# Edits to an antibody Fv against a cupin barrel protein

The target is a Cupin 2 conserved barrel domain protein from Pseudomonadota.

Target sequence: MHRDEFLAALSSEGFNEVVTVTREPNVALDLHAHPFEAKALILEGNLTIRTGRTDDDARTYSAGDVFHLAANIEHSEQYGPEGVSYLVGRK

Starting Fv, numbered sequentially along each chain: VH: QVQLVQSGAEVKKPGASVKVSCKASGYNFLEFAIHWVRQAPGQGLEWMGEIWPRTGHTNYNEKFNTRVTMTRDTSTSTVYMELSSLRSEDTAVYYCVLIIDDPEEGPSAYWGQGTTVTVSS VL: DIQLTQSPSFLSASVGDRVTITCSASTSVHFVEWYQQKPGKAPKLLIYTTSILQSGVPSRFSGSGSGTEFTLTISSLQPEDFATYYCHQDSLKTSTFGQGTKLEIK

The two are predicted to dock like this:
């Protein structure tokens, strides 16, 4: 997804102003949840997100991909070999 | 409160090496990269590289890649930048820089006080 | 390999003026930051993600742009705004500053 298209979509859906996040190569963040809905566009690198209890919920997102997490969904994160940067809004 | 405190000024001869330290406090030292940026007298800002303290992973500006080494000591929350084979053109103020970001609040930038390195014969 | 070229390199202006500083990238970048630096001090972050003001930055500052062309605008100069301004881009492996724009009182 193009950045401008993503920003327009977030604005129309009522997300807060976006912020950029950068994360360390080859590191994992253990299972957690947030009390907010999150929608993000990957700018560089890649990120693997696993939701729920099954391996079928694992997905890898690369530059141009969008991920969407509902509020209170438990997930874990694995950052790729170059790290990851993404543009994220909350709701 | 976040602080970056750098080692004191250095005077060096051409061909020597210099090692500048940056002690970090007030946040989780392992979580964010620390960058090094220099500024020669009357000149602009020049990024030298970064280090991720948890793993020691580094990325260097290609201009300095053969002469710069960045390291850290996690027990003292300190990073180091070593520049070898010094030339007069390396005379500058050297800053360590921390960007703290998170999905909720966006970035905050913190700069050390700077370390003046003078290279003269 | 990304180069950032700022224009102008020097700008003379009066209090109350509207000024615009441009930043041109050698290849397309996602966004830029803008820093303000006063003599003898470390730079301060003004704007991140091209257009978002850092907390505590006055609303007279604004940023815009995309691709290879970005701008910093000060809508009504104040005495404390006379400084050097840098655009900056960041990627996972490298970072680049523009050469700077010195803004002086006329």
């Amino acid at each position: 997804m193009h950045r401008d298209e993503f920003l327009a979509a977030l604005s129309s859906e009522g997300f807060n102003e976006v912020v950029t996040v950068t994360r360390e190569p080859n590191v994992a963040l253990d299972l957690h949840a947030h009390p907010f809905e999150a929608k993000a566009l990957i700018l560089e690198g890649n990120l693997t997100i696993r939701t729920g209890r099954t391996d079928d919920d694992a997905r890898t997102y690369s530059a141009g991909d969008v991920f969407h997490l509902a509020a209170n969904i438990e997930h874990s994160e694995q950052y790729g070999p170059e790290g990851v940067s993404y543009l994220v809004g909350r709701k | 409160q976040v602080q970056l405190v750098q080692s004191g000024a250095e005077v060096k001869k051409p061909g020597a090496s210099v090692k500048v330290s940056c002690k970090a406090s007030g946040y989780n030292f392992l979580e964010f990269a620390i960058h090094w940026v220099r500024q020669a007298p009357g000149q602009g800002l020049e990024w030298m590289g970064e280090i991720w303290p948890r793993t020691g992973h580094t990325n260097y500006n290609e201009k300095f890649n053969t002469r710069v080494t960045m390291t850290r000591d996690t027990s003292t929350s300190t990073v180091y930048m070593e520049l070898s084979s010094l030339r007069s053109e390396d005379t500058a103020v050297y800053y360590c820089v921390l960007i703290i970001d998170d999905p909720e609040e966006g970035p905050s930038a913190y700069w050390g006080q700077g370390t003046t390195v003078t290279v003269s014969s | 390999d990304i180069q950032l070229t700022q224009s102008p390199s020097f700008l003379s202006a009066s209090v109350g003026d509207r000024v615009t500083i441009t930043c041109s990238a050698s290849t397309s970048v996602h966004f830029v930051e803008w820093y303000q630096q006063k003599p003898g001090k470390a730079p301060k972050l003004l704007i991140y993600t091209t257009s978002i003001l850092q907390s505590g930055v006055p609303s007279r500052f604004s940023g815009s742009g995309s691709g290879t062309e970005f701008t910093l605008t000060i809508s009504s100069l104040q005495p404390e705004d006379f400084a050097t301004y840098y655009c900056h881009q960041d990627s996972l492996k490298t970072s680049t500053f523009g050469q700077g724009t010195k803004l002086e009182i006329k």

Every structure and binding outcome here comes from computation, not from experiment.

Candidate 1. Upon light Y48->S/L92->D, the complex is predicted to form far less readily than with the starting design. Light L92 originally rests against target E44, E82, G83 and V84, while framework residue light Y48 only grazes target V19. The candidate cannot be placed reliably on the target. An aspartate near two glutamates may be repelled, but losing the framework tyrosine could also matter.

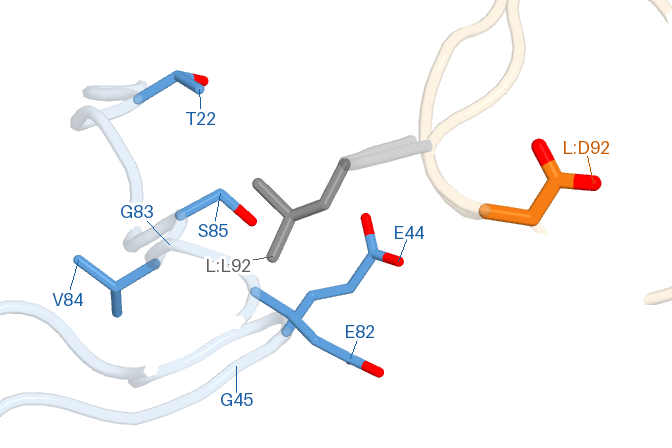
Light L92->D overlaid on the earlier design's pose, with the old side chain gray, the new one orange, and target residues including E44, E82 and V84 blue. Throughout, dashed lines are the polar contacts of just the one model drawn; the description keeps to bonds found in a majority of the models.

Candidate 2. After light H30->E/L92->I, the Fv is predicted to bind more loosely, so the start remains the best design so far. Isoleucine keeps the leucine's contacts. Glutamate still lies against target L43 but lacks the histidine's hydrogen bond to that backbone, and heavy W52 loses contact with target P25. The missing bond is a plausible cause, though the edits are not separated.

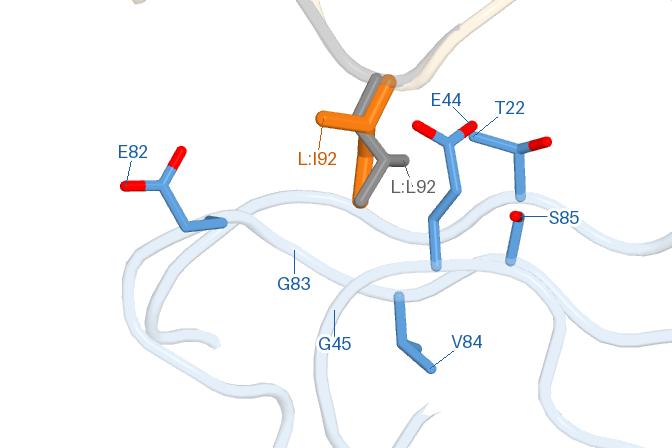
Light L92->I with target E44, E82, G83 and V84.

Candidate 3. With heavy G106->P/light D90->R, predicted binding gets better, and both edits are carried forward. Light D90 only skims target E44, whereas the arginine hydrogen-bonds to target T22. Heavy 106 stays marginal, but heavy P107 now meets target V19 and light I52 meets target V18. In exchange, heavy W52 leaves target P25, heavy T55 loses its backbone bond to target E24, and light K93 stops packing against target E82. Replacing an acid near target E44 and stiffening heavy CDR3 could each contribute.

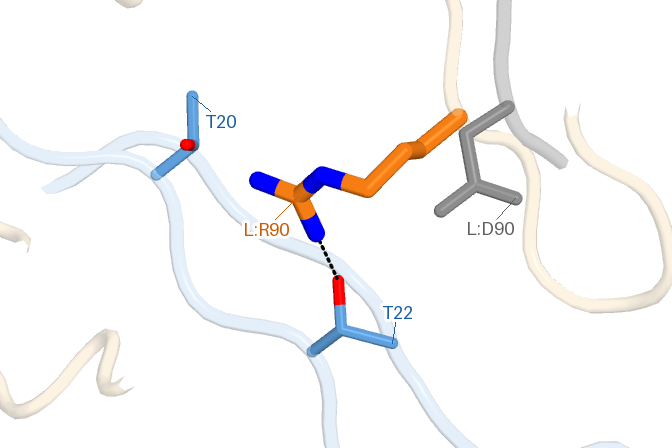
Light D90->R with target T20 and T22.

Candidate 4. Upon heavy E104->D, the complex is expected to form about as readily as with the best design so far, and the edit is not kept. The shorter acid stops packing against target H34 but still hydrogen-bonds to it, touches target F36 and bonds through its backbone to target R90. The extra methylene appears dispensable.

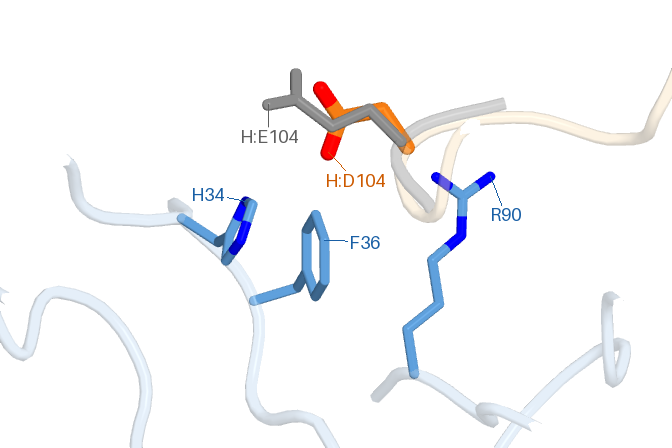
Heavy E104->D with target H34, F36 and R90.

Candidate 5. After heavy D101->Y, the Fv is predicted to bind more loosely, so the aspartate stays. It sits against target V21, hydrogen-bonds to the backbone of target T22, and holds target R23 by a backbone bond and a salt bridge. Tyrosine only leans on target T20 and V21, although light K93 regains its packing on target E82. The ring may be too bulky to sit closely along this strand.

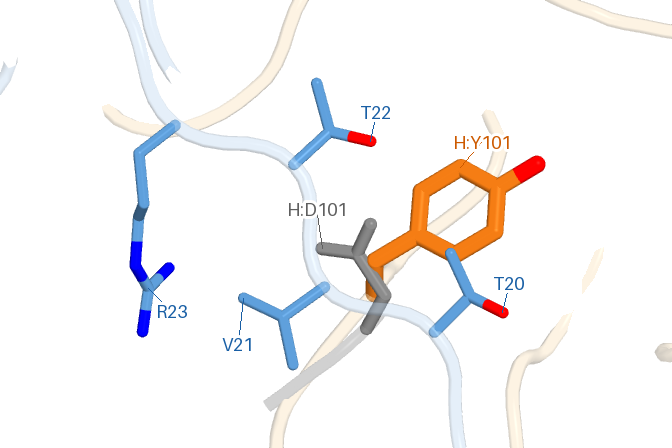
Heavy D101->Y with target T20, V21, T22 and R23.

Candidate 6. When it comes to heavy P106->L, modelled binding stays about where it was, and proline is retained. Proline brushes target V19 and R90, while leucine finds no lasting contact. Heavy D101 gains a hydrogen bond to target T22 and heavy D102 a salt bridge with target R23, without net benefit. The proline ring itself seems unnecessary.

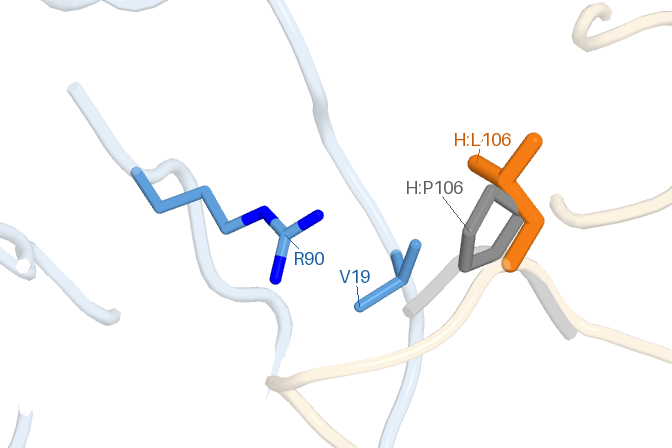
Heavy P106->L with target V19 and R90.

Candidate 7. Upon heavy D101->W, the complex is predicted to form less readily, and the edit is dropped. The aspartate's bonds to target T22 and R23 give way to glancing contact along target V19 to R23, and heavy P107 comes away from target V19. As with tyrosine, a large ring seems to unsettle the loop.

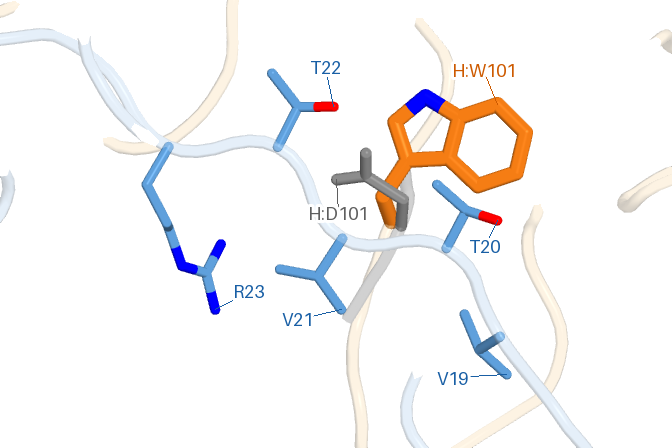
Heavy D101->W with target V19 through R23.

Candidate 8. After heavy H57->M/D101->W, the Fv is expected to bind more loosely, and neither edit is kept. Methionine covers target P25 as histidine does. Tryptophan now rests on target T20 and V21 but again makes none of the aspartate's polar bonds, and heavy W52 loses target R23. New contacts from light H30 to target E44 and from the light G65 backbone to target R3 do not compensate. Given candidate 7, tryptophan is the likelier cause.

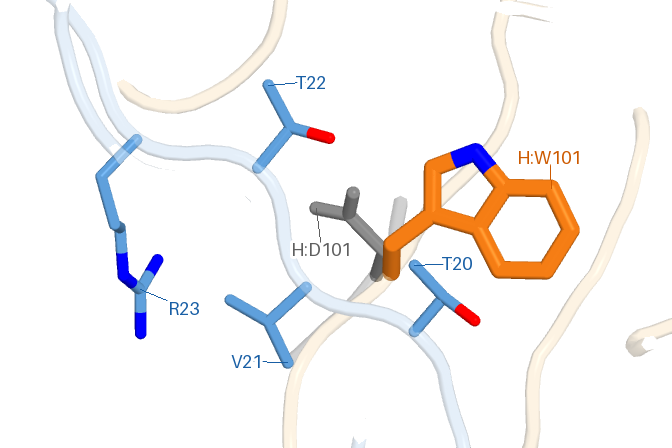
Heavy D101->W with target T20 through R23.

Candidate 9. With heavy D102->T, predicted binding gets better, making this the best design so far. Aspartate only skirts target V19 and R23, and threonine adds just a faint touch on target V21, so the contacts do not explain the gain. Removing a charge from this acidic loop, or adding a branched side chain, might favor its bound shape.

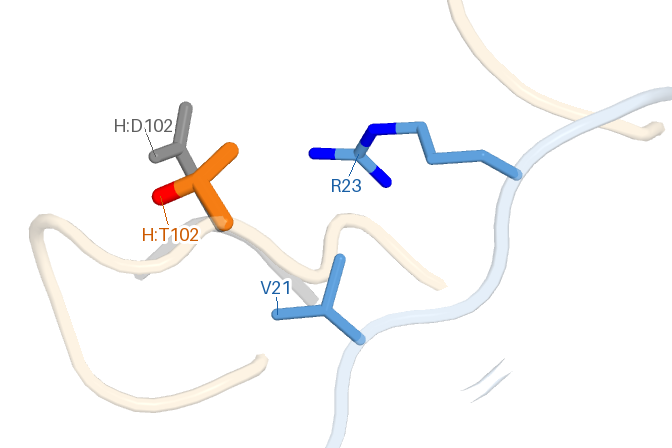
Heavy D102->T with target V21 and R23.

Candidate 10. Upon heavy D101->N/light H30->Y, the complex is expected to form less readily, and the pair is set aside. Neutral asparagine preserves the aspartate's packing and hydrogen bonds but cannot form the salt bridge with target R23. Tyrosine keeps the histidine's contacts with target R3 and L43 and adds a bond to the L43 backbone. Either edit, or the combination, could be responsible.

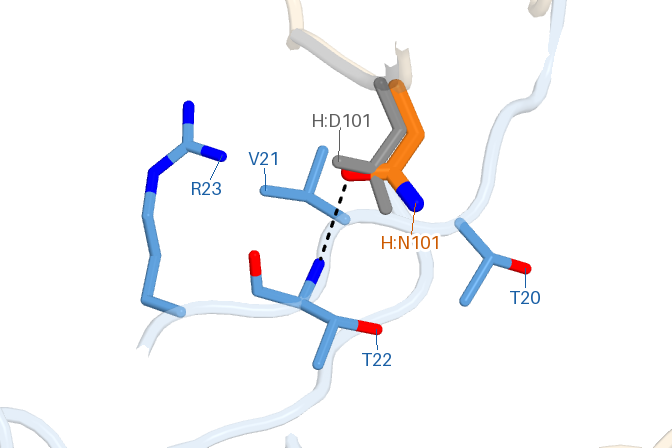
Heavy D101->N with target T20 through R23.

Candidate 11. After light T49->N, the Fv is predicted to bind much as before, and threonine stays. Slight contacts with target V18, V19, T20 and L87 are exchanged for a hydrogen bond to target R3. That bond may only repay the cost of taking both polar groups away from water.

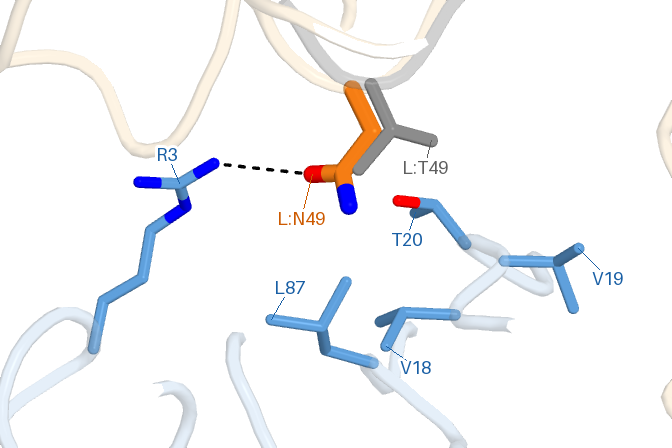
Light T49->N with target R3, V18, V19, T20 and L87.

Candidate 12. As for heavy D101->N/E104->D, computed binding stays about where it was, and neither edit is adopted. The salt bridge to target R23 and the hydrogen bond to target H34 disappear, as does the backbone bond from heavy P103 to target R90. Both edited positions keep their packing and backbone bonds. The salt bridge thus looks dispensable, which casts some suspicion on light Y30 in candidate 10.

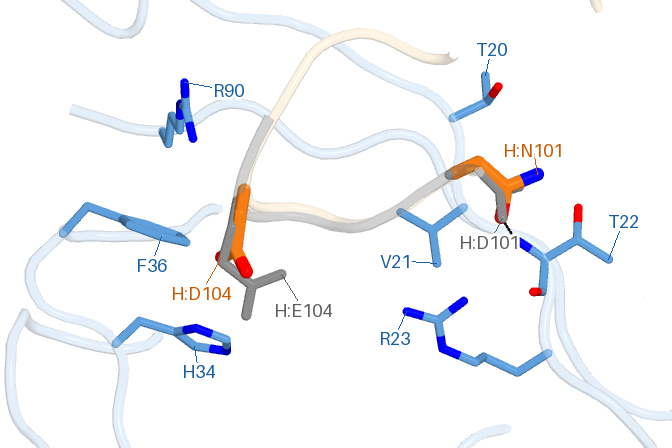
Heavy D101->N/E104->D with target T20 through R23, H34, F36 and R90.

Candidate 13. Upon light F31->Y, the complex is predicted to form about as readily, so phenylalanine remains. Both rings lie against target T20 and L43, and the added hydroxyl finds no bonding partner on the target. The ring appears to be the useful part.

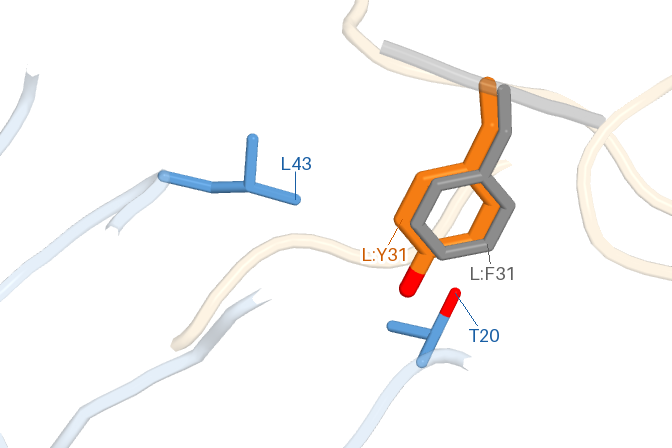
Light F31->Y with target T20 and L43.

Candidate 14. After heavy R54->G/P106->Y, the Fv is expected to bind more loosely, and both edits are dropped. Glycine gives up the arginine's salt bridge with target E24 and its contact with target V27, while tyrosine reaches target E17, which proline does not. Heavy D101 trades its salt bridge with target R23 for added contact with target T20 and T22, and light I52 leaves target V18. Losing the arginine is a plausible cause, but it is not tested alone.

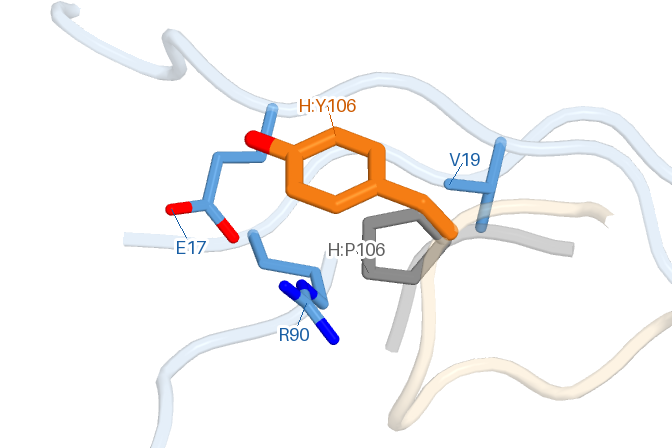
Heavy P106->Y with target E17, V19 and R90.

Candidate 15. When it comes to heavy D101->L, predicted binding stays about where it was, and the edit is not kept. Of the aspartate's contacts, only the backbone bond to target R23 survives. Heavy P103 shifts from target V21 to V88 and heavy E104 settles against target H34, perhaps compensating. Tolerance of leucine suggests that the aromatics suffer from their bulk more than from the missing charge.

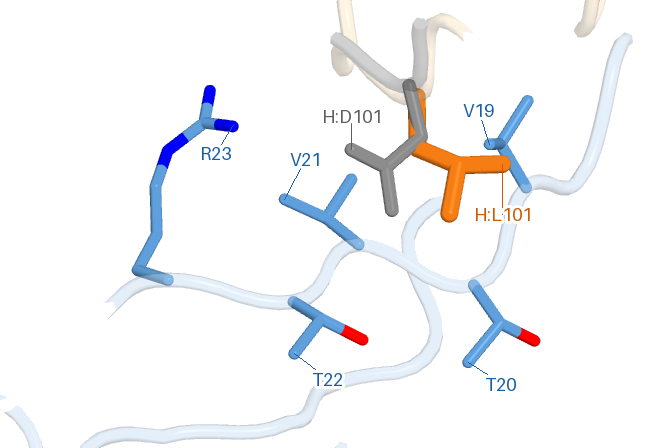
Heavy D101->L with target V19 through R23.

The best design overall is candidate 9, carrying heavy D102->T/heavy G106->P/light D90->R. It is predicted to bind far better than the start, and its interface is modelled with confidence.

Final Fv: VH: QVQLVQSGAEVKKPGASVKVSCKASGYNFLEFAIHWVRQAPGQGLEWMGEIWPRTGHTNYNEKFNTRVTMTRDTSTSTVYMELSSLRSEDTAVYYCVLIIDTPEEPPSAYWGQGTTVTVSS VL: DIQLTQSPSFLSASVGDRVTITCSASTSVHFVEWYQQKPGKAPKLLIYTTSILQSGVPSRFSGSGSGTEFTLTISSLQPEDFATYYCHQRSLKTSTFGQGTKLEIK

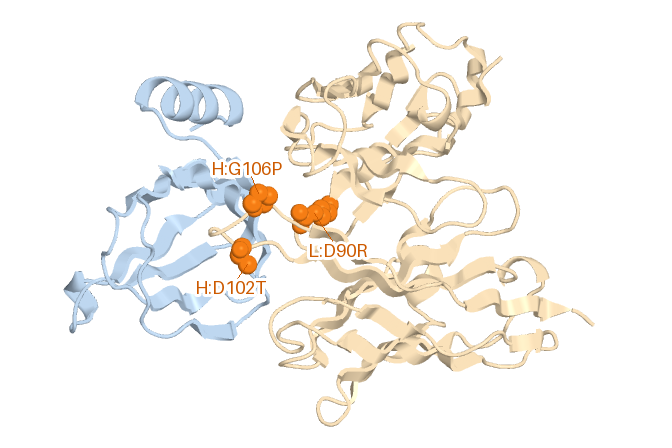
The final complex, with the target pale blue, the Fv pale orange and the side chains that differ from the start as orange spheres.

The predictions favor a heavy CDR3 that lies closely along the target strand from V19 to R23 and reaches target H34, F36 and R90, with heavy P103 and P107 supplying nonpolar contact. Heavy 101 accepts aspartate, leucine and, in one pairing, asparagine, but tyrosine and tryptophan are best avoided. Heavy 102 prefers threonine to aspartate, heavy 104 takes either acid, and heavy 106 takes proline or leucine.

Around that loop, the favored model places heavy W52, R54, T55 and H57 over target T22 to V27, with the arginine paired to target E24. On the light chain it has H30 and an aromatic 31 at target L43, L92 among target E44, E82 and V84, and K93 paired with target E82. Light R90 is favored together with heavy P106. Acids at light 30 or 92, isoleucine at light 92, tyrosine at light 30, and removal of light Y48 or heavy R54 all call for caution, though each is seen only in a pair of edits that weakens predicted binding.